The surface of this CAP domain-containing protein from Enterococcus poses a mixed chemical problem. Aromatic and aliphatic side chains lie among carboxylates and exposed backbone, so a binder has to cover nonpolar surface without stranding polar groups. Here the binder is a 70-residue miniprotein. Nothing was measured: all structures and effects come from structure prediction.

Target sequence: NPVSWDTSLAAAATQRAQQILASNYTIPNNHWSTAGEVLAFYYSAGTDVINAWYTERNMISATGTGHRDWELDPSTTKVGFGYAGQVIVGRSN

Starting binder: MRRYRLRIRRRGGGAATVIVRQEDDDTLVVESAEVVSDRNLTPKVAAYLALEALALGEPFRDYDVEVEED

The two are predicted to dock like this:
């Protein structure tokens, strides 16, 4: 299935990254109710976060595979990424 | 309409070729993603990397990305 970049999802991801940075790397309560959102803390430019999400290495997930499931969801048609400091956020529909 | 070919290599192994179509200034659509080798670089991951590289210009630095306009 084709996937496309969605500027609204990317803006939301950036806003989330900025929120987390401002709270000194605290997971906001509404993250757990936001569909299609994955977070990575302490990742910066030059860090392979996509592989980290796939392997769930150094990740917190309600199911233990939530980041991998997000990456592999066949129904996804839109995506956006954003980052601030050492926070990277992915959003999908 | 513009079309891009992205050749992506991940440090540690893995390569992919992704074709992305730009339909307008705000719309980038992945047409295809082919993975050459490596269990850790799936077609969907390659598609995400290609979209981020084109949309943001400096995605994740653990990847080497070459972009050509077709």
């Amino acid at each position: 299935n084709p996937v496309s970049w969605d500027t609204s999802l990317a803006a939301a991801a950036t806003q989330r990254a900025q929120q987390i940075l401002a709270s000194n790397y605290t997971i906001p309560n509404n993250h757990w109710s936001t569909a299609g959102e994955v977070l990575a803390f302490y990742y910066s430019a030059g860090t392979d976060v996509i592989n980290a999400w796939y392997t769930e290495r150094n990740m917190i997930s309600a199911t233990g595979t939530g980041h991998r499931d997000w990456e592999l969801d066949p129904s996804t048609t839109k995506v956006g990424f954003g980052y601030a400091g050492q926070v990277i956020v992915g959003r999908s529909n | 309409m513009r079309r891009y070919r992205l050749r992506i290599r991940r440090r540690g192994g893995g390569a992919a070729t992704v074709i992305v179509r730009q339909e307008d200034d705000d719309t980038l659509v992945v047409e295809s993603a082919e993975v050459v080798s490596d269990r850790n670089l799936t077609p969907k991951v390659a598609a995400y990397l290609a979209l981020e590289a084109l949309a943001l210009g400096e995605p994740f630095r653990d990847y080497d990305v070459e972009v050509e306009e077709d």

The binder lays a helix across the target's Trp5, Ile50 and Phe81, with its Tyr48 reaching from the target's Val3 to Glu71. Alongside, binder Leu28 and Val30 form backbone hydrogen bonds with target Trp5 and Val3. This design is the initial reference, and each candidate makes substitutions in the best binder so far.

The first candidate changes Lys44 to Gln. This helix lysine rests against the target's Glu71 and hydrogen-bonds to its Asp73 backbone. Taken on its own, the substitution appears binding-neutral in the prediction. The candidate cannot be placed reliably, so the glutamine's contacts are unknown, and the reference stands.

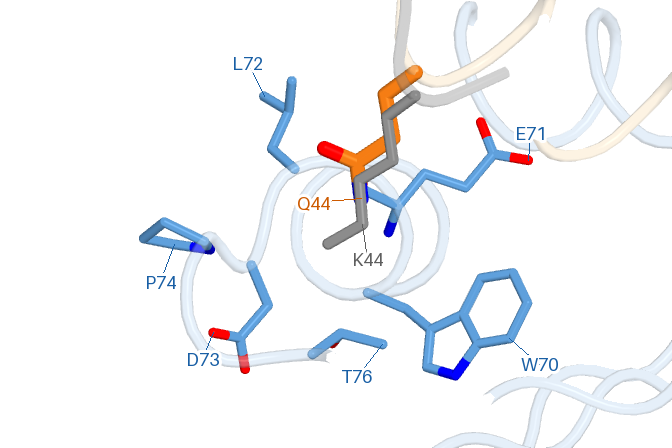
Lys44 to Gln near target Glu71, Leu72 and Asp73, with the old side chain gray, the new one orange and target residues blue. These views use one predicted model apiece and draw its polar contacts as dashes; the text goes by what most predictions agree on, which may be fewer bonds.

Next is Ala55 to Glu, where the helix touches the target's Trp5. Placed in the reference, it shifts predicted binding unfavorably and is dropped. No dependable pose emerges, but a carboxylate is plausibly a poor replacement for a methyl group against an indole.

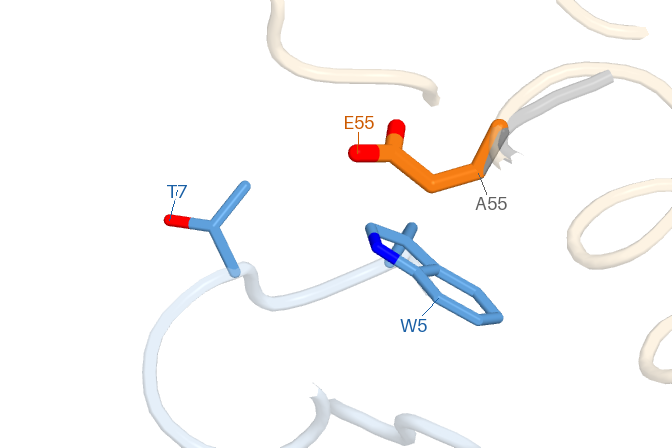
Ala55 to Glu, laid onto the earlier design's pose, with target Trp5 and Thr7.

Asn40 to Ala, in a loop grazing the target's Asn51 and Tyr54, comes with Lys44 to Leu, beside its Glu71 and Asp73. The predicted call is worse, so neither is kept. The binding mode is uncertain. Leucine cannot make the lysine's side-chain hydrogen bond, though either substitution could be responsible.

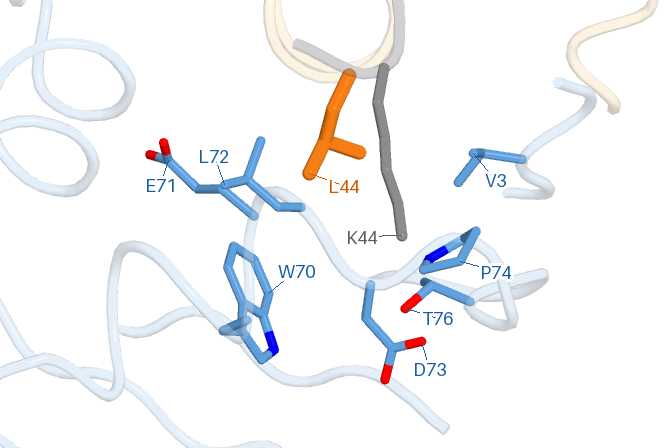
Lys44 to Leu with target Glu71, Leu72 and Asp73.

Another candidate pairs Pro59 to Ile, at a loop position with no lasting contact, with Tyr63 to Lys, at a strand residue hydrogen-bonded to the target's Asp48. Under this pair, interaction is predicted to be essentially unaffected, and the reference stays. Ile59 reaches the target's Tyr83 and binder Leu56 gains its Phe81, but Lys63 finds no steady partner and binder Glu52 loses its hydrogen bond to Tyr83. Gains and losses may cancel.

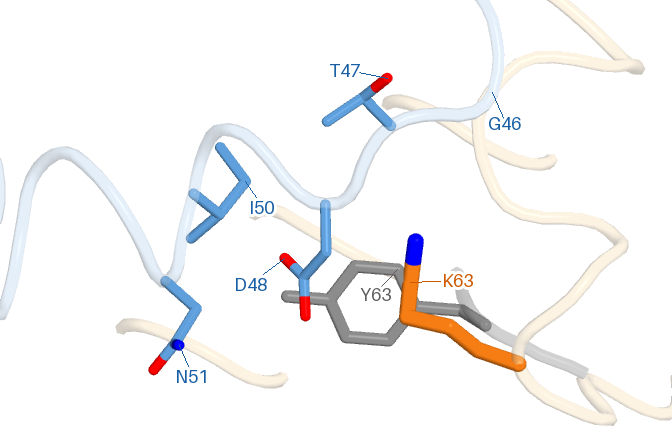
Tyr63 to Lys with target Thr47, Asp48 and Asn51.

Lys44 to Gln, by the target's Glu71 and Asp73, now returns with Glu52 to Ile. The helix glutamate lies against the target's Phe81 and hydrogen-bonds to its Tyr83. Taken together, they appear to favor binding in the model, and this becomes the reference. Gln44 hydrogen-bonds to the target's Glu71 backbone, while Ile52 bridges its Ile50 and Phe81. Since Gln44 alone was neutral, replacing a charge with hydrocarbon in this nonpolar patch is the likelier cause, although Ile52 is never tested alone.

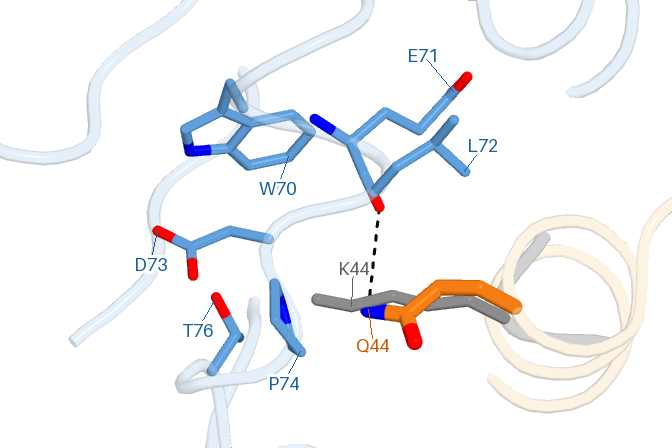
Lys44 to Gln with target Trp70, Glu71 and Asp73.

Two helix substitutions follow: Ala47 to Arg, which starts just brushing the target's Val3, and Leu51 to Phe, from a seat on its Ser4 and Trp5. In the reference, they shift predicted binding sharply for the worse and are discarded. There is no trustworthy pose; the extra bulk may crowd the target's N-terminal segment.

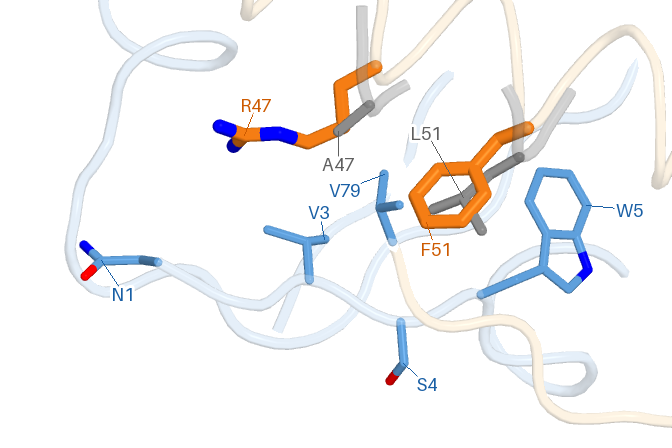
Ala47 to Arg and Leu51 to Phe with target Val3, Ser4 and Trp5.

Leu49 to Met is tried with Tyr63 to Leu. Both old residues touch the target's Thr47, and the helix leucine also meets its Ile50. The computed call is no difference, leaving the reference unchanged. Met49 keeps Ile50 while Leu63 only skims the target's Asp48, suggesting that these Thr47 contacts matter little.

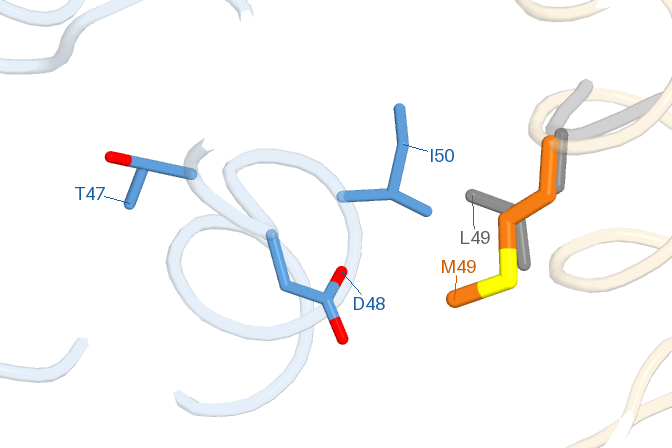
Leu49 to Met with target Thr47, Asp48 and Ile50.

Then come Leu28 to Phe, on the strand that pairs with and leans on the target's Trp5, and Asn40 to Val, at the fringe of its Tyr54. Under this variant, interaction is expected to be about the same, and neither is retained. Val40 settles against Tyr54, and Phe28 preserves both Trp5 contacts, as befits a hydrogen bond made by the main chain.

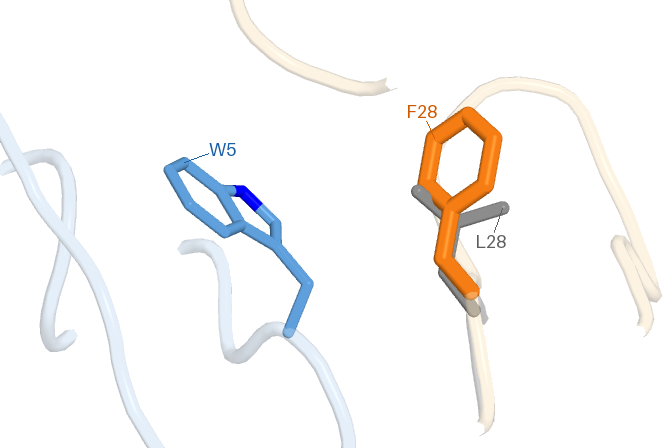
Leu28 to Phe with target Trp5.

Back on the helix, Val45 to Leu accompanies Leu56 to Trp. The valine touches only the target's Ile50, and the leucine its Trp5 and Tyr83. As a pair, they appear to favor modelled binding, and both enter the reference. Leu45 extends from Ile50 to the target's Tyr54, Glu71 and Leu72. Trp56 leaves Trp5 and spreads over the target's Ala45, Phe81, Gly82 and Tyr83, where a glycine offers room for a flat ring. Both probably bury more surface, but their shares cannot be separated.

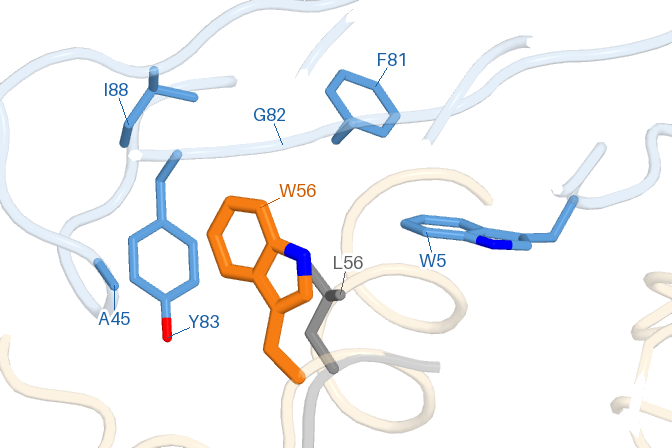
Leu56 to Trp with target Ala45, Phe81, Gly82 and Tyr83.

Ala55 to Glu, over the target's Trp5, is revisited with Pro59 to Leu, at the edge of its Gly46. Added to the reference, they move predicted binding unfavorably and are set aside. Leu59 makes no lasting contact. Glu55 stays on Trp5, but binder Asp26 and Leu28 lose their packing against the target's Thr7 and Trp5. Given the earlier single substitution, the glutamate is the natural suspect.

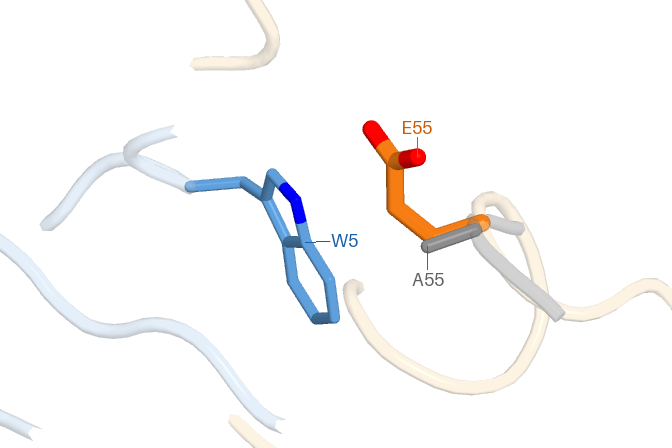
Ala55 to Glu with target Trp5.

Ile52 to Leu alters the residue spanning the target's Ile50 and Phe81, while Phe60 to Met alters a loop residue glancing off its Gly46. The predicted call is worse, and the reference holds. Leu52 keeps both partners and adds the target's Trp5 and Gly46, and Met60 meets its Thr47. These contacts do not explain the loss.

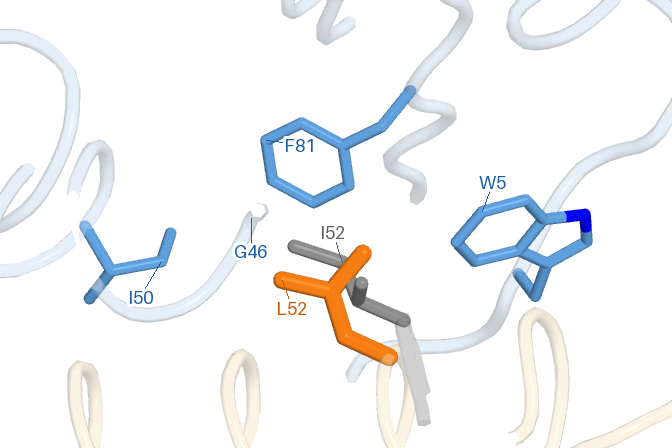
Ile52 to Leu with target Trp5, Gly46, Ile50 and Phe81.

Ile52 to Val probes the same contact with target Ile50 and Phe81 by itself. Under this substitution, interaction is predicted to be strongly disfavored, so isoleucine stays. Val52 retains Phe81 but loses Ile50, suggesting that a side chain one carbon shorter cannot span the patch.

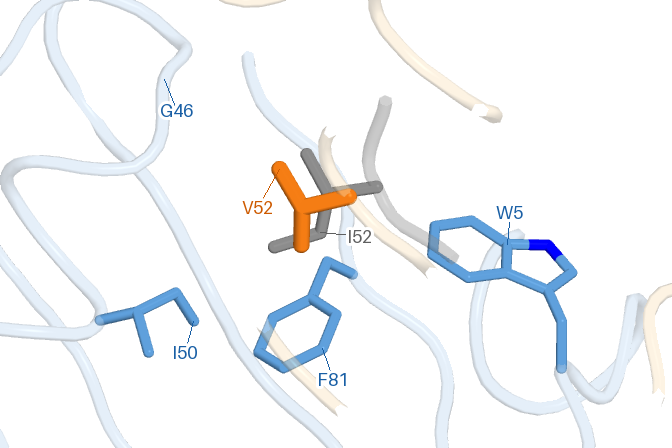
Ile52 to Val with target Ile50 and Phe81.

Ala47 to Phe, at the margin of the target's Val3, is combined with Ile52 to Leu, again between its Ile50 and Phe81. Together they appear to disfavor binding heavily in the model and are rejected. No reliable pose is found. Leu52 was part of a milder setback before, which casts suspicion on the bulky Phe47 without isolating it.

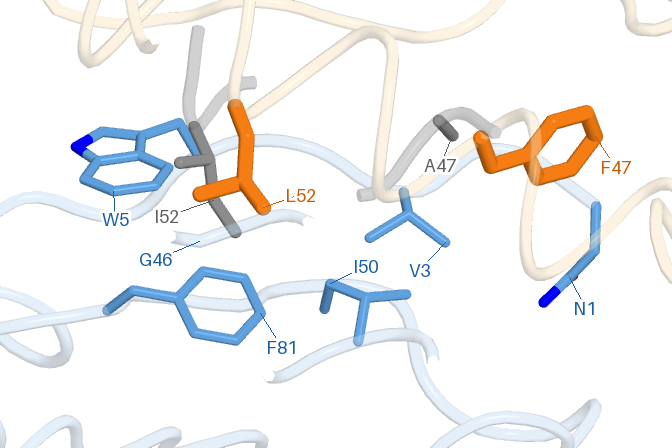
Ala47 to Phe and Ile52 to Leu with target Val3, Ile50 and Phe81.

Arg10 to Trp is joined by Ala47 to Ile. The strand arginine forms a salt bridge with the target's Asp48 and lies against its Asn51; the alanine hardly reaches its Val3. Introduced into the reference, they shift predicted binding far downward, and neither survives. Trp10 keeps Asn51 but forfeits the salt bridge, Ile47 still only grazes Val3, and binder Tyr48 loses Val3. Lost charge pairing, a displaced helix or both could be the cause.

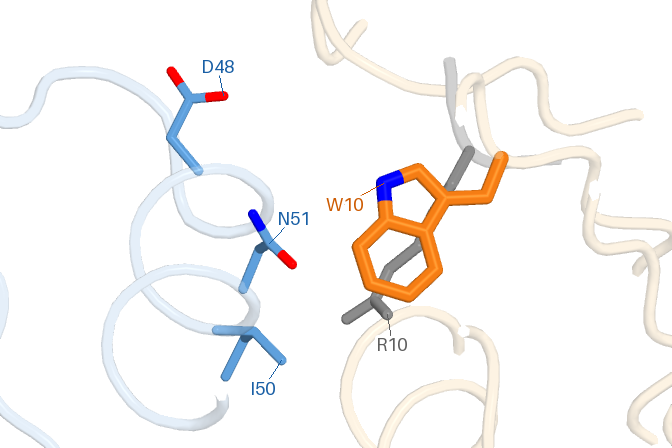
Arg10 to Trp with target Asp48 and Asn51.

Ser37 to Asp changes a strand residue with no steady hold on the target. The computed call is better, and this becomes the reference. Asp37 makes no steady contact either, so the interface offers no explanation; an effect on the binder's own fold or charge is possible.

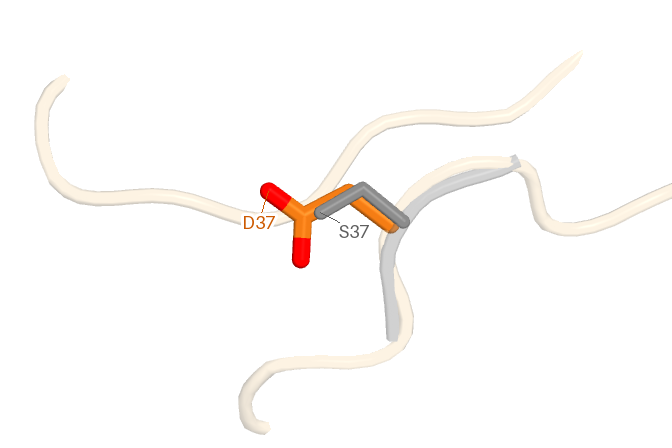
Ser37 to Asp, with no target residue close enough to draw.

Phe60 to Val replaces a ring that now rests on the target's Gly46. Under this substitution, interaction is expected to be strongly disfavored, and phenylalanine remains. Val60 touches the target's Thr47 instead, while binder Arg10 trades its salt bridge to Asp48 for a hydrogen bond to the target's Asn51, and binder Leu28 loses its packing on Trp5. Such distant changes suggest that the ring helps set the binder's overall seating.

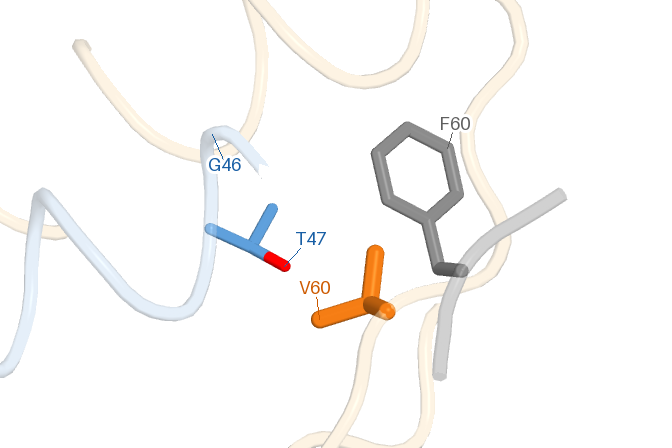
Phe60 to Val with target Gly46 and Thr47.

The best design therefore carries Ser37 to Asp, Lys44 to Gln, Val45 to Leu, Glu52 to Ile and Leu56 to Trp. It is predicted to bind far better than the start, with a confidently modelled interface.

Final binder: MRRYRLRIRRRGGGAATVIVRQEDDDTLVVESAEVVDDRNLTPQLAAYLALIALAWGEPFRDYDVEVEED

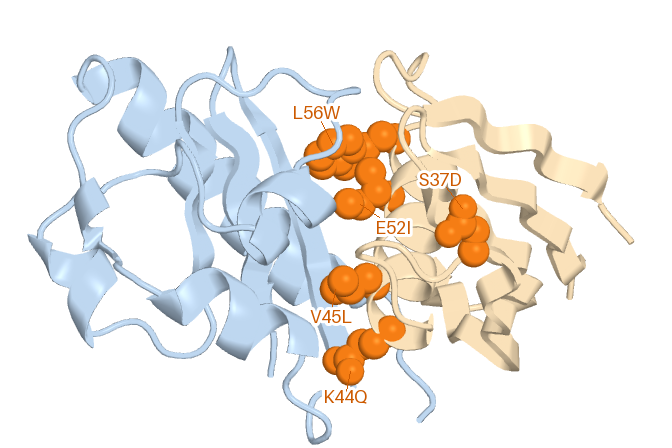
The final complex, with the target pale blue, the binder pale orange and side chains that differ from the start as orange spheres.

For this target, the predictions favor a well-fitted hydrophobic helix face. Binder Ile52 spans the target's Ile50 and Phe81, Leu45 reaches its Tyr54 and Leu72, and Trp56 covers its Phe81 to Tyr83, with binder Tyr48 and Leu51, present from the start, completing the face. Around this core, the favored design keeps strand pairing at the target's Val3 and Trp5, a hydrogen-bond donor at binder position 44, Arg10 opposite the target's Asp48, and Phe60 over its Gly46. Binder Asp37 helps for reasons unknown, while positions 28, 49 and 63 seem tolerant. The predictions argue against glutamate at 55 and valine at 52 or 60. Less certainly, because those substitutions came in pairs, they also discourage leucine at 52, enlarging Ala47 and giving up the Arg10 salt bridge.